Designing a minibinder against the antidote protein HigA

A methionine at the very tip of the target chain marks one edge of this binding site, which spreads across neighboring helices and loops. The target is a bacterial addiction module antidote protein of the HigA family, and the binder is a helical minibinder of 85 residues. All structures, and all verdicts on whether binding rises, falls or holds, are computed rather than measured.

Target sequence: MKNPPHPGEVIRTLCLEPLGLTVTDAARGLGVAEEILAGLIDGHDRISPEMAIRLSKGFGGSAESWLRQQMQYDLAQIADQADEIDVKRLGSA

Starting binder: SIHRALELLVWAAGTEGLPEEEMIDFIADSLKRTGMYKKLLEHADELPDMKDDMEEAAGGPEDEIDEILKKIAEKILKEYGHVFQ

Predicted starting complex, target first:
């Protein structure tokens, strides 16, 4: 995907909205503080491995898939800067 | 929008790393579990290729709609599979 979504958009659009859950309801069901979930949904925070397991149990999908969504988003945010990162191949000249 | 939601659904299915047929099953299960298959009818004029299938799924008993939900999921994957390109 050329512009991977932040996992927070996936949680809001595919999990909360179809099930009619507020952030408060979802945080309670996932066993996390509301501000932690809100920060993830707003795109300010990253999915931890523990959160990935909680999301998998609460909403489905594998924990690995939730982390892959985060990884793809993170790489996409820096992609236009990749050519400016100056690292030479290491090893023999 | 309903198009963005379906793009996200296909993209999420793809991040599972599954073969195409298992992605179809993932999408169909997601539509059923969340009740989204009923909500798709509200957007039927935006999704004409799936409208008849959506009407059949929404009118059927939940324990008898699995095959029609797979048909809907296959059409979703075909139409929104560009998210992997």
């Amino acid at each position: 995907m050329k512009n991977p979504p932040h996992p927070g958009e996936v949680i809001r659009t595919l999990c909360l909205e179809p099930l009619g859950l507020t952030v408060t309801d979802a945080a309670r069901g996932l066993g996390v503080a509301e501000e932690i979930l809100a920060g993830l949904i707003d795109g300010h925070d990253r999915i931890s491995p523990e959160m990935a397991i909680r999301l998998s149990k609460g909403f489905g999908g594998s924990a690995e898939s939730w982390l892959r969504q985060q990884m793809q988003y993170d790489l996409a945010q820096i992609a236009d800067q990749a050519d400016e990162i100056d690292v030479k191949r290491l090893g023999s000249a | 929008s309903i198009h963005r939601a379906l793009e996200l659904l296909v993209w999420a299915a793809g991040t599972e790393g599954l073969p195409e047929e298992e992605m179809i099953d993932f999408i169909a299960d997601s539509l059923k579990r969340t009740g989204m298959y009923k909500k798709l009818l509200e957007h039927a004029d935006e999704l004409p290729d799936m409208k008849d299938d959506m009407e059949e799924a929404a009118g059927g008993p939940e324990d008898e709609i699995d095959e029609i939900l797979k048909k809907i999921a296959e059409k979703i994957l075909k139409e929104y599979g560009h998210v992997f390109q």

Each variant is made from, and compared with, the best design so far, called the reference. Initially this is the starting binder.

The binder's Leu8, in helix 1, rests against target Pro5, Glu9, Thr13 and Leu14. What does L8E do? The change is computed to be unfavorable. Glu8 stays in the patch and hydrogen bonds to Thr13, but it brings a negative charge close to Glu9. Repulsion and the cost of partly burying a carboxylate probably outweigh the new bond.

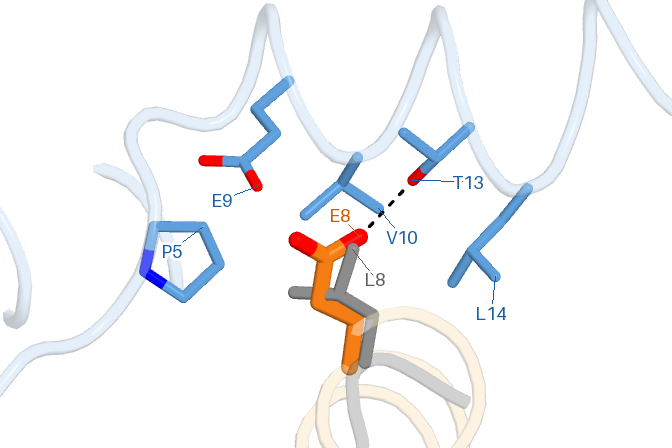
L8E is shown with the old side chain in gray, the new one in orange, and target Pro5, Glu9, Val10, Thr13 and Leu14 in blue. These views use one predicted model apiece and draw its polar contacts as dashes; a bond that most other predictions lack is treated as absent in the text.

Lys39, in binder helix 3, hydrogen bonds to the backbone of target Pro18. How does K39I fare? It is computed to be neutral, and the reference stays. Ile39 lies against Pro18, and binder Met36 gains contact with target Leu14, so nonpolar packing may make up for the lost bond.

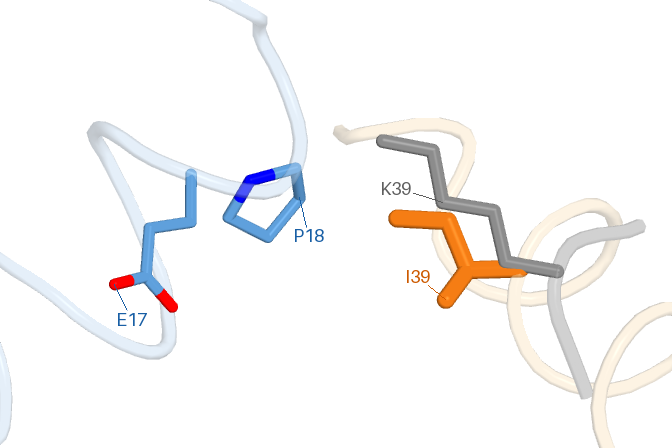
K39I is shown with target Glu17 and Pro18.

From helix 2, the binder's Arg33 hydrogen bonds to the backbone of target Phe59. What follows from R33N? This variant is computed to be unfavorable. Asn33 has no lasting contact with the target, and binder Leu9 loses its contact with target Leu14. Asparagine can donate hydrogen bonds, but it is probably too short to span this gap.

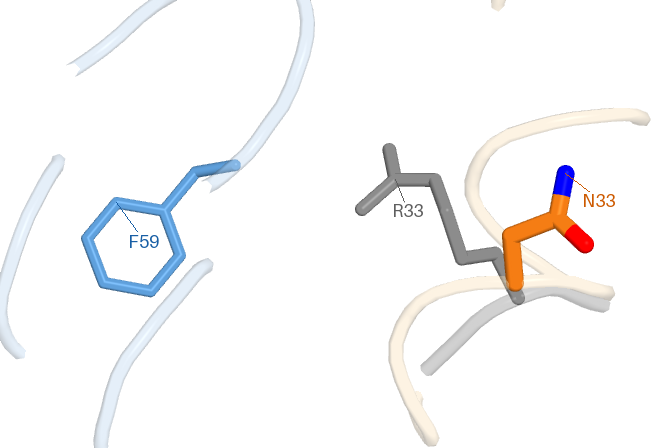
R33N is shown with target Phe59.

What about P19S, at a binder loop proline that makes no stable contact with the target? The computed effect is neutral, and the change is not kept. Ser19 does not engage the target either, and the loop appears to tolerate a more flexible residue.

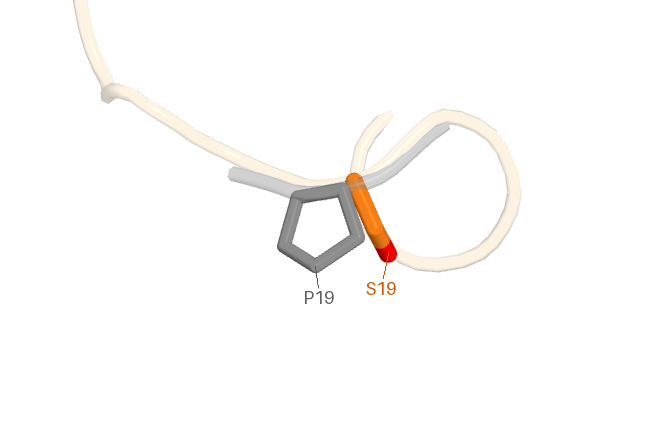
P19S is shown with no target residue near enough to draw.

Arg4, in binder helix 1, forms a salt bridge with target Glu9. How does R4K compare? It is computed to be unfavorable. Lys4 keeps the positive charge but only grazes Glu9. The pairing seems to depend on arginine's longer reach and its flat guanidinium group, which can engage both oxygens of a carboxylate.

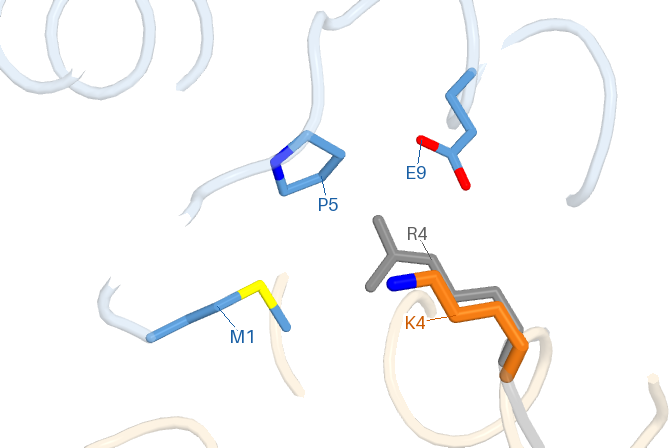
R4K is shown with target Met1, Pro5 and Glu9.

In binder helix 1, Leu8 covers the patch around target Leu14, Thr15 hydrogen bonds to target Ser65, Arg68 and Gln69, and Glu16 hydrogen bonds to target Ser62 and Ser65. What happens with L8Q, T15Y and E16N together? The combination is computed to be strongly unfavorable. The binder can no longer be placed reliably on the target, so no new contacts can be described. Disturbing several anchors at once is a plausible cause, but no single change can be blamed.

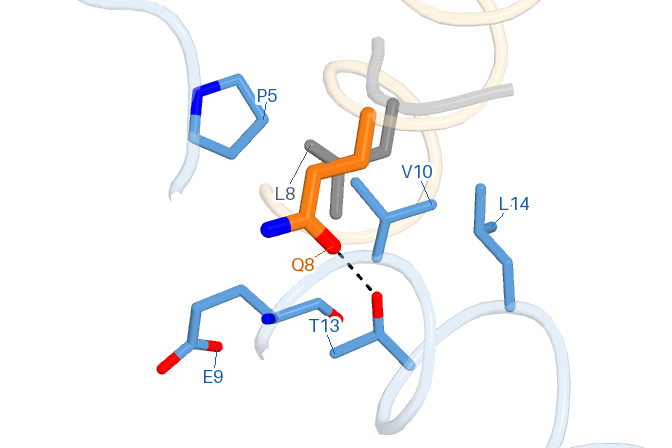
L8Q is shown with target Pro5, Glu9, Val10, Thr13 and Leu14.

What does R33K do at the binder arginine that reaches the backbone of target Phe59? The result is computed to be unfavorable. Lys33 loses that hydrogen bond and merely brushes target Leu19. Taken with the asparagine variant, this suggests that the position needs arginine's length and geometry, beyond a simple charge or donor group.

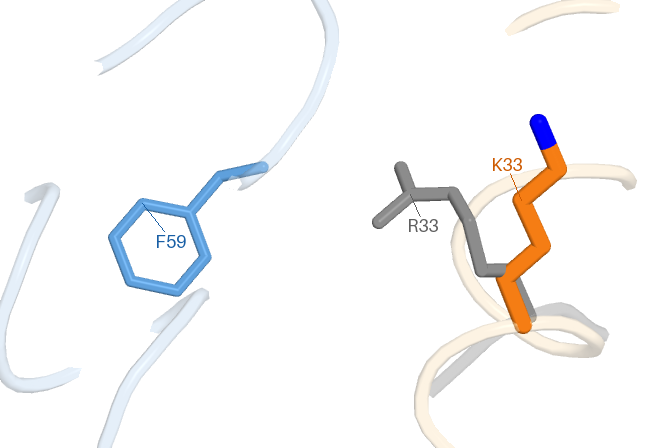
R33K is shown with target Phe59.

R4N puts a neutral amide in place of the binder arginine paired with target Glu9. Which way does this go? The change is computed to be unfavorable. Asn4 does hydrogen bond to Glu9, but that is probably a poor substitute for a salt bridge. Lysine retains the charge and asparagine a hydrogen bond, whereas arginine supplies both.

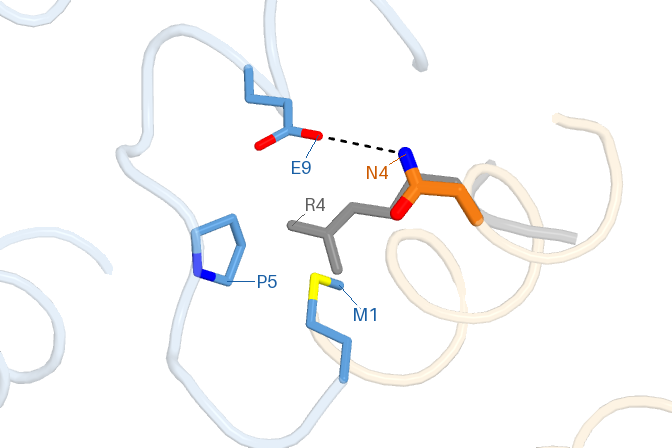
R4N is shown with target Met1, Pro5 and Glu9.

Trp11, in binder helix 1, lies against target Met1, Pro4, Pro5 and Gln72. What is the effect of W11Y? It is computed to be favorable, and this variant becomes the reference. Tyr11 keeps both prolines, adds contact with target Gln69 and hydrogen bonds to Gln72, although it and binder Val83 no longer pack against Met1. The likely advantage is that an aromatic ring still covers the prolines while a hydroxyl suits the polar glutamine beside them.

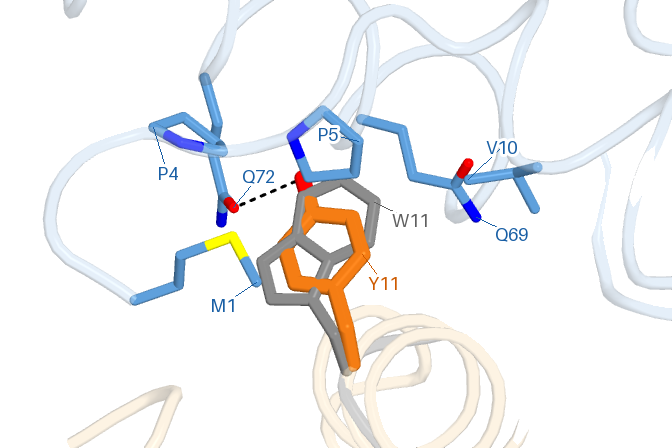
W11Y is shown with target Met1, Pro4, Pro5, Val10, Gln69 and Gln72.

Phe84, in binder helix 5, has only glancing contact with target Met1. How does F84L turn out? This change is computed to be favorable and joins W11Y in the reference. Leu84 has no persistent target contact, so the contacts do not explain the gain.

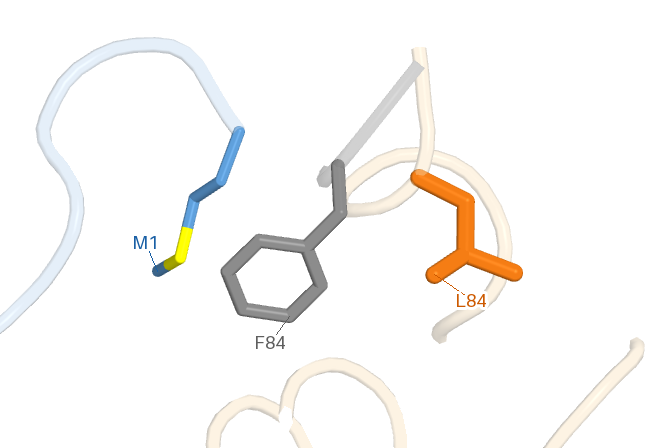
F84L is shown with target Met1.

The binder's Ala12, in helix 1, lightly touches target Leu14, Ser65 and Gln69. What comes of A12L? It is computed to be strongly unfavorable. Leu12 packs against Leu14, but binder Thr15 loses its hydrogen bond to Gln69, and binder Phe26 leaves target Gly61. The larger side chain probably acts as a wedge where the two proteins need to sit close.

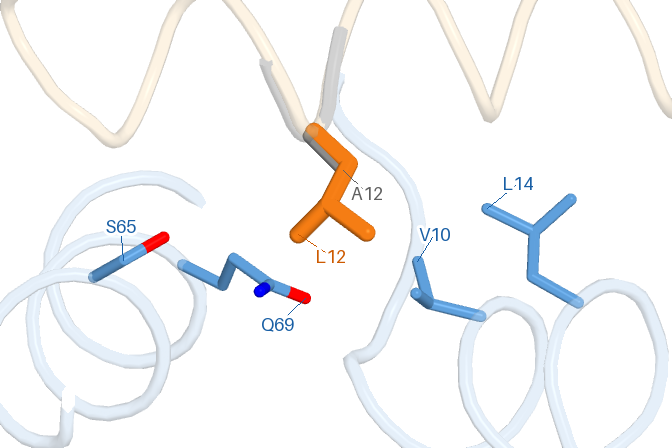
A12L is shown with target Val10, Leu14, Ser65 and Gln69.

In binder helix 1, Ala5 skims target Thr13 and Leu14, part of the patch that Leu8 occupies, while Met36 in helix 3 rests on target Leu14 and Pro18. How do A5I, L8F and M36R fare together? The set is computed to be strongly unfavorable. Ile5 makes only faint contacts, Phe8 adds target Val10, and Arg36 keeps its packing while hydrogen bonding to the Leu14 backbone. These added contacts do not account for the loss. Crowding around Leu14 is possible, but the effects of the three changes cannot be separated.

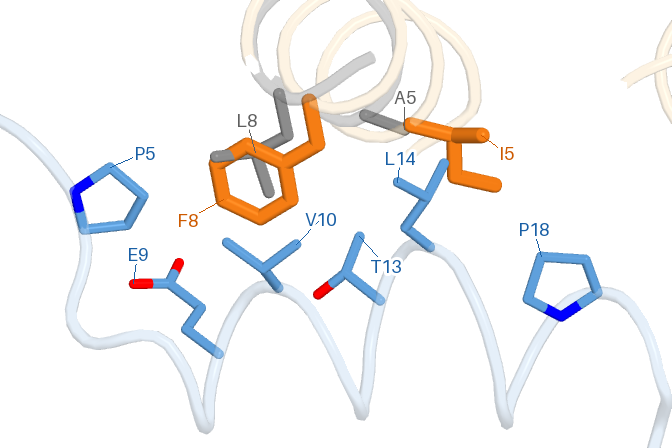
L8F and A5I are shown with target Pro5, Glu9, Val10, Thr13, Leu14 and Pro18.

What does L8W alone do where the binder's leucine meets target Pro5, Glu9, Thr13 and Leu14? The computed outcome is unfavorable by a wide margin. Trp8 loses Leu14, and two polar links disappear: binder Arg4 to target Glu9, and binder Thr15 to target Gln69. The indole appears too bulky for the patch and may displace helix 1.

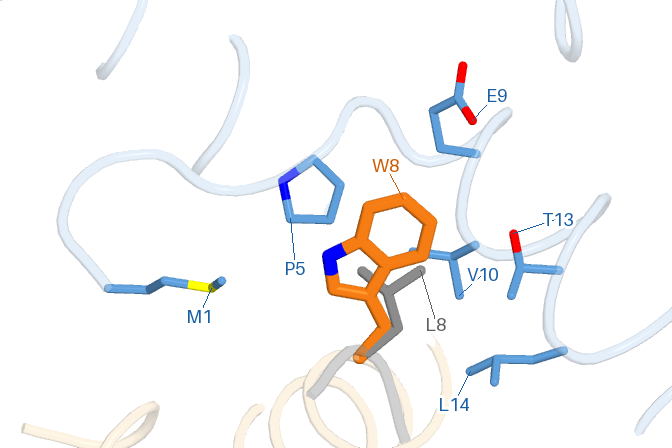
L8W is shown with target Met1, Pro5, Glu9, Val10, Thr13 and Leu14.

Binder Ala5 sits just within reach of target Thr13 and Leu14. What is expected of A5N? It is computed to be neutral, so the reference keeps alanine. Asn5 settles against Thr13, which suggests that there is room for a somewhat larger residue but little to gain from this contact.

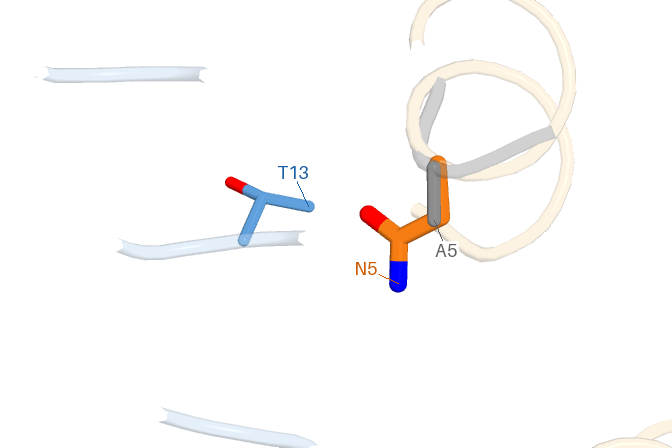
A5N is shown with target Thr13.

With Tyr11 and Leu84 in the binder, Leu8 still contacts target Pro5, Glu9, Thr13 and Leu14. How does L8E behave in this setting? Here it is computed to be strongly unfavorable, and the modelled complex has no dependable arrangement. The charge conflict with Glu9 remains a likely cause, though the contacts cannot show why the penalty is larger this time.

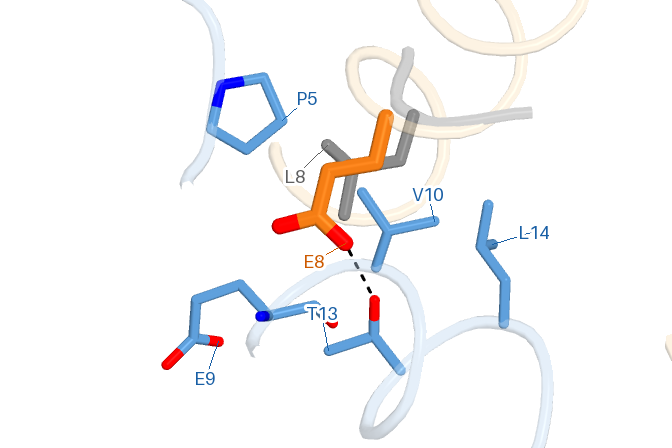
L8E is shown with target Pro5, Glu9, Val10, Thr13 and Leu14.

Glu16, in binder helix 1, lies against target Gly61 and hydrogen bonds to target Ser65 and to both the backbone and side chain of target Ser62. What does E16A do? The change is computed to be strongly unfavorable. Ala16 only grazes target Ser65 and Arg68, and binder Phe26 loses contact with Gly61. A methyl group cannot accept hydrogen bonds, and the lost network probably holds this end of the helix in place.

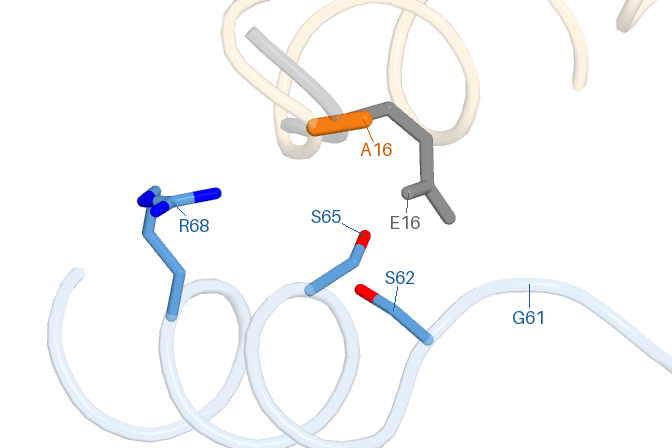
E16A is shown with target Gly61, Ser62, Ser65 and Arg68.

In the reference, the binder's loop residue Gly17 brushes target Arg68. In binder helix 3, Lys39 now only skims target Glu17, and Leu41 has no regular target contact. What results from G17N, K39I and L41A together? The combination is computed to be favorable and becomes the reference. Ile39 rests on target Pro18, Asn17 still just brushes Arg68, and Ala41 stays clear of the target. The new packing may help, but K39I alone is neutral in the starting binder, so no one change can take the credit.

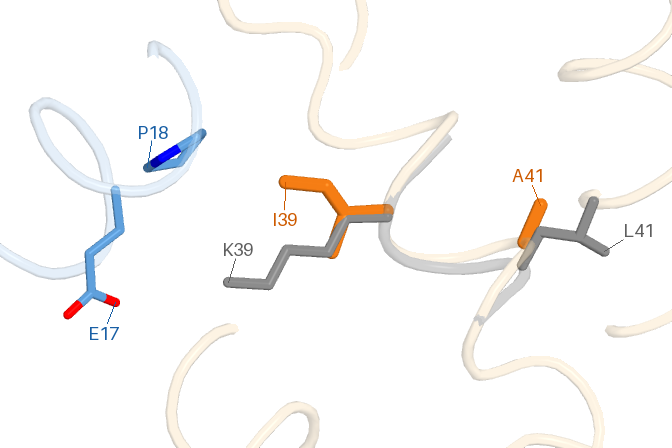
K39I and L41A are shown with target Glu17 and Pro18.

The best design of the series carries W11Y, G17N, K39I, L41A and F84L. It is computed to be far more favorable than the starting binder, and its interface is predicted with confidence.

Final binder: SIHRALELLVYAAGTENLPEEEMIDFIADSLKRTGMYKILAEHADELPDMKDDMEEAAGGPEDEIDEILKKIAEKILKEYGHVLQ

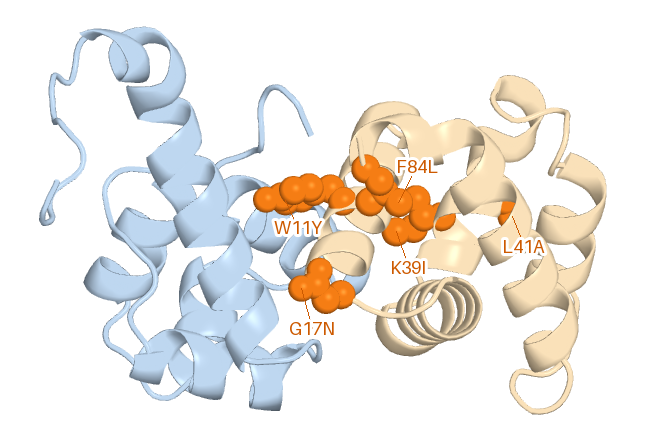
The whole final complex is shown with the target in pale blue, the binder in pale orange, and side chains that differ from the start as orange spheres.

Against this target, the predictions favor an interface carried mainly by binder helix 1. They prefer arginine at position 4 to pair with target Glu9, leucine at 8 to fit between target Pro5 and Leu14, and tyrosine at 11 to cover target Pro4 and Pro5 while bonding to Gln72. They also favor a small residue at 12 and glutamate at 16 to link target Ser62 and Ser65. Binder Thr15 adds hydrogen bonds nearby, though it is never changed alone. Beyond that helix, the models favor arginine at 33 to reach the backbone of target Phe59, and they place binder Met36 and Ile39 against target Pro18. Leucine is preferred to phenylalanine at 84, for reasons that remain unclear.

Binder positions 5, 19 and 39 tolerate the single changes tried. The predictions argue against a negative charge or a bulky ring at 8, a large side chain at 12, removal of the carboxylate at 16, and lysine or asparagine in place of the arginines at 4 and 33.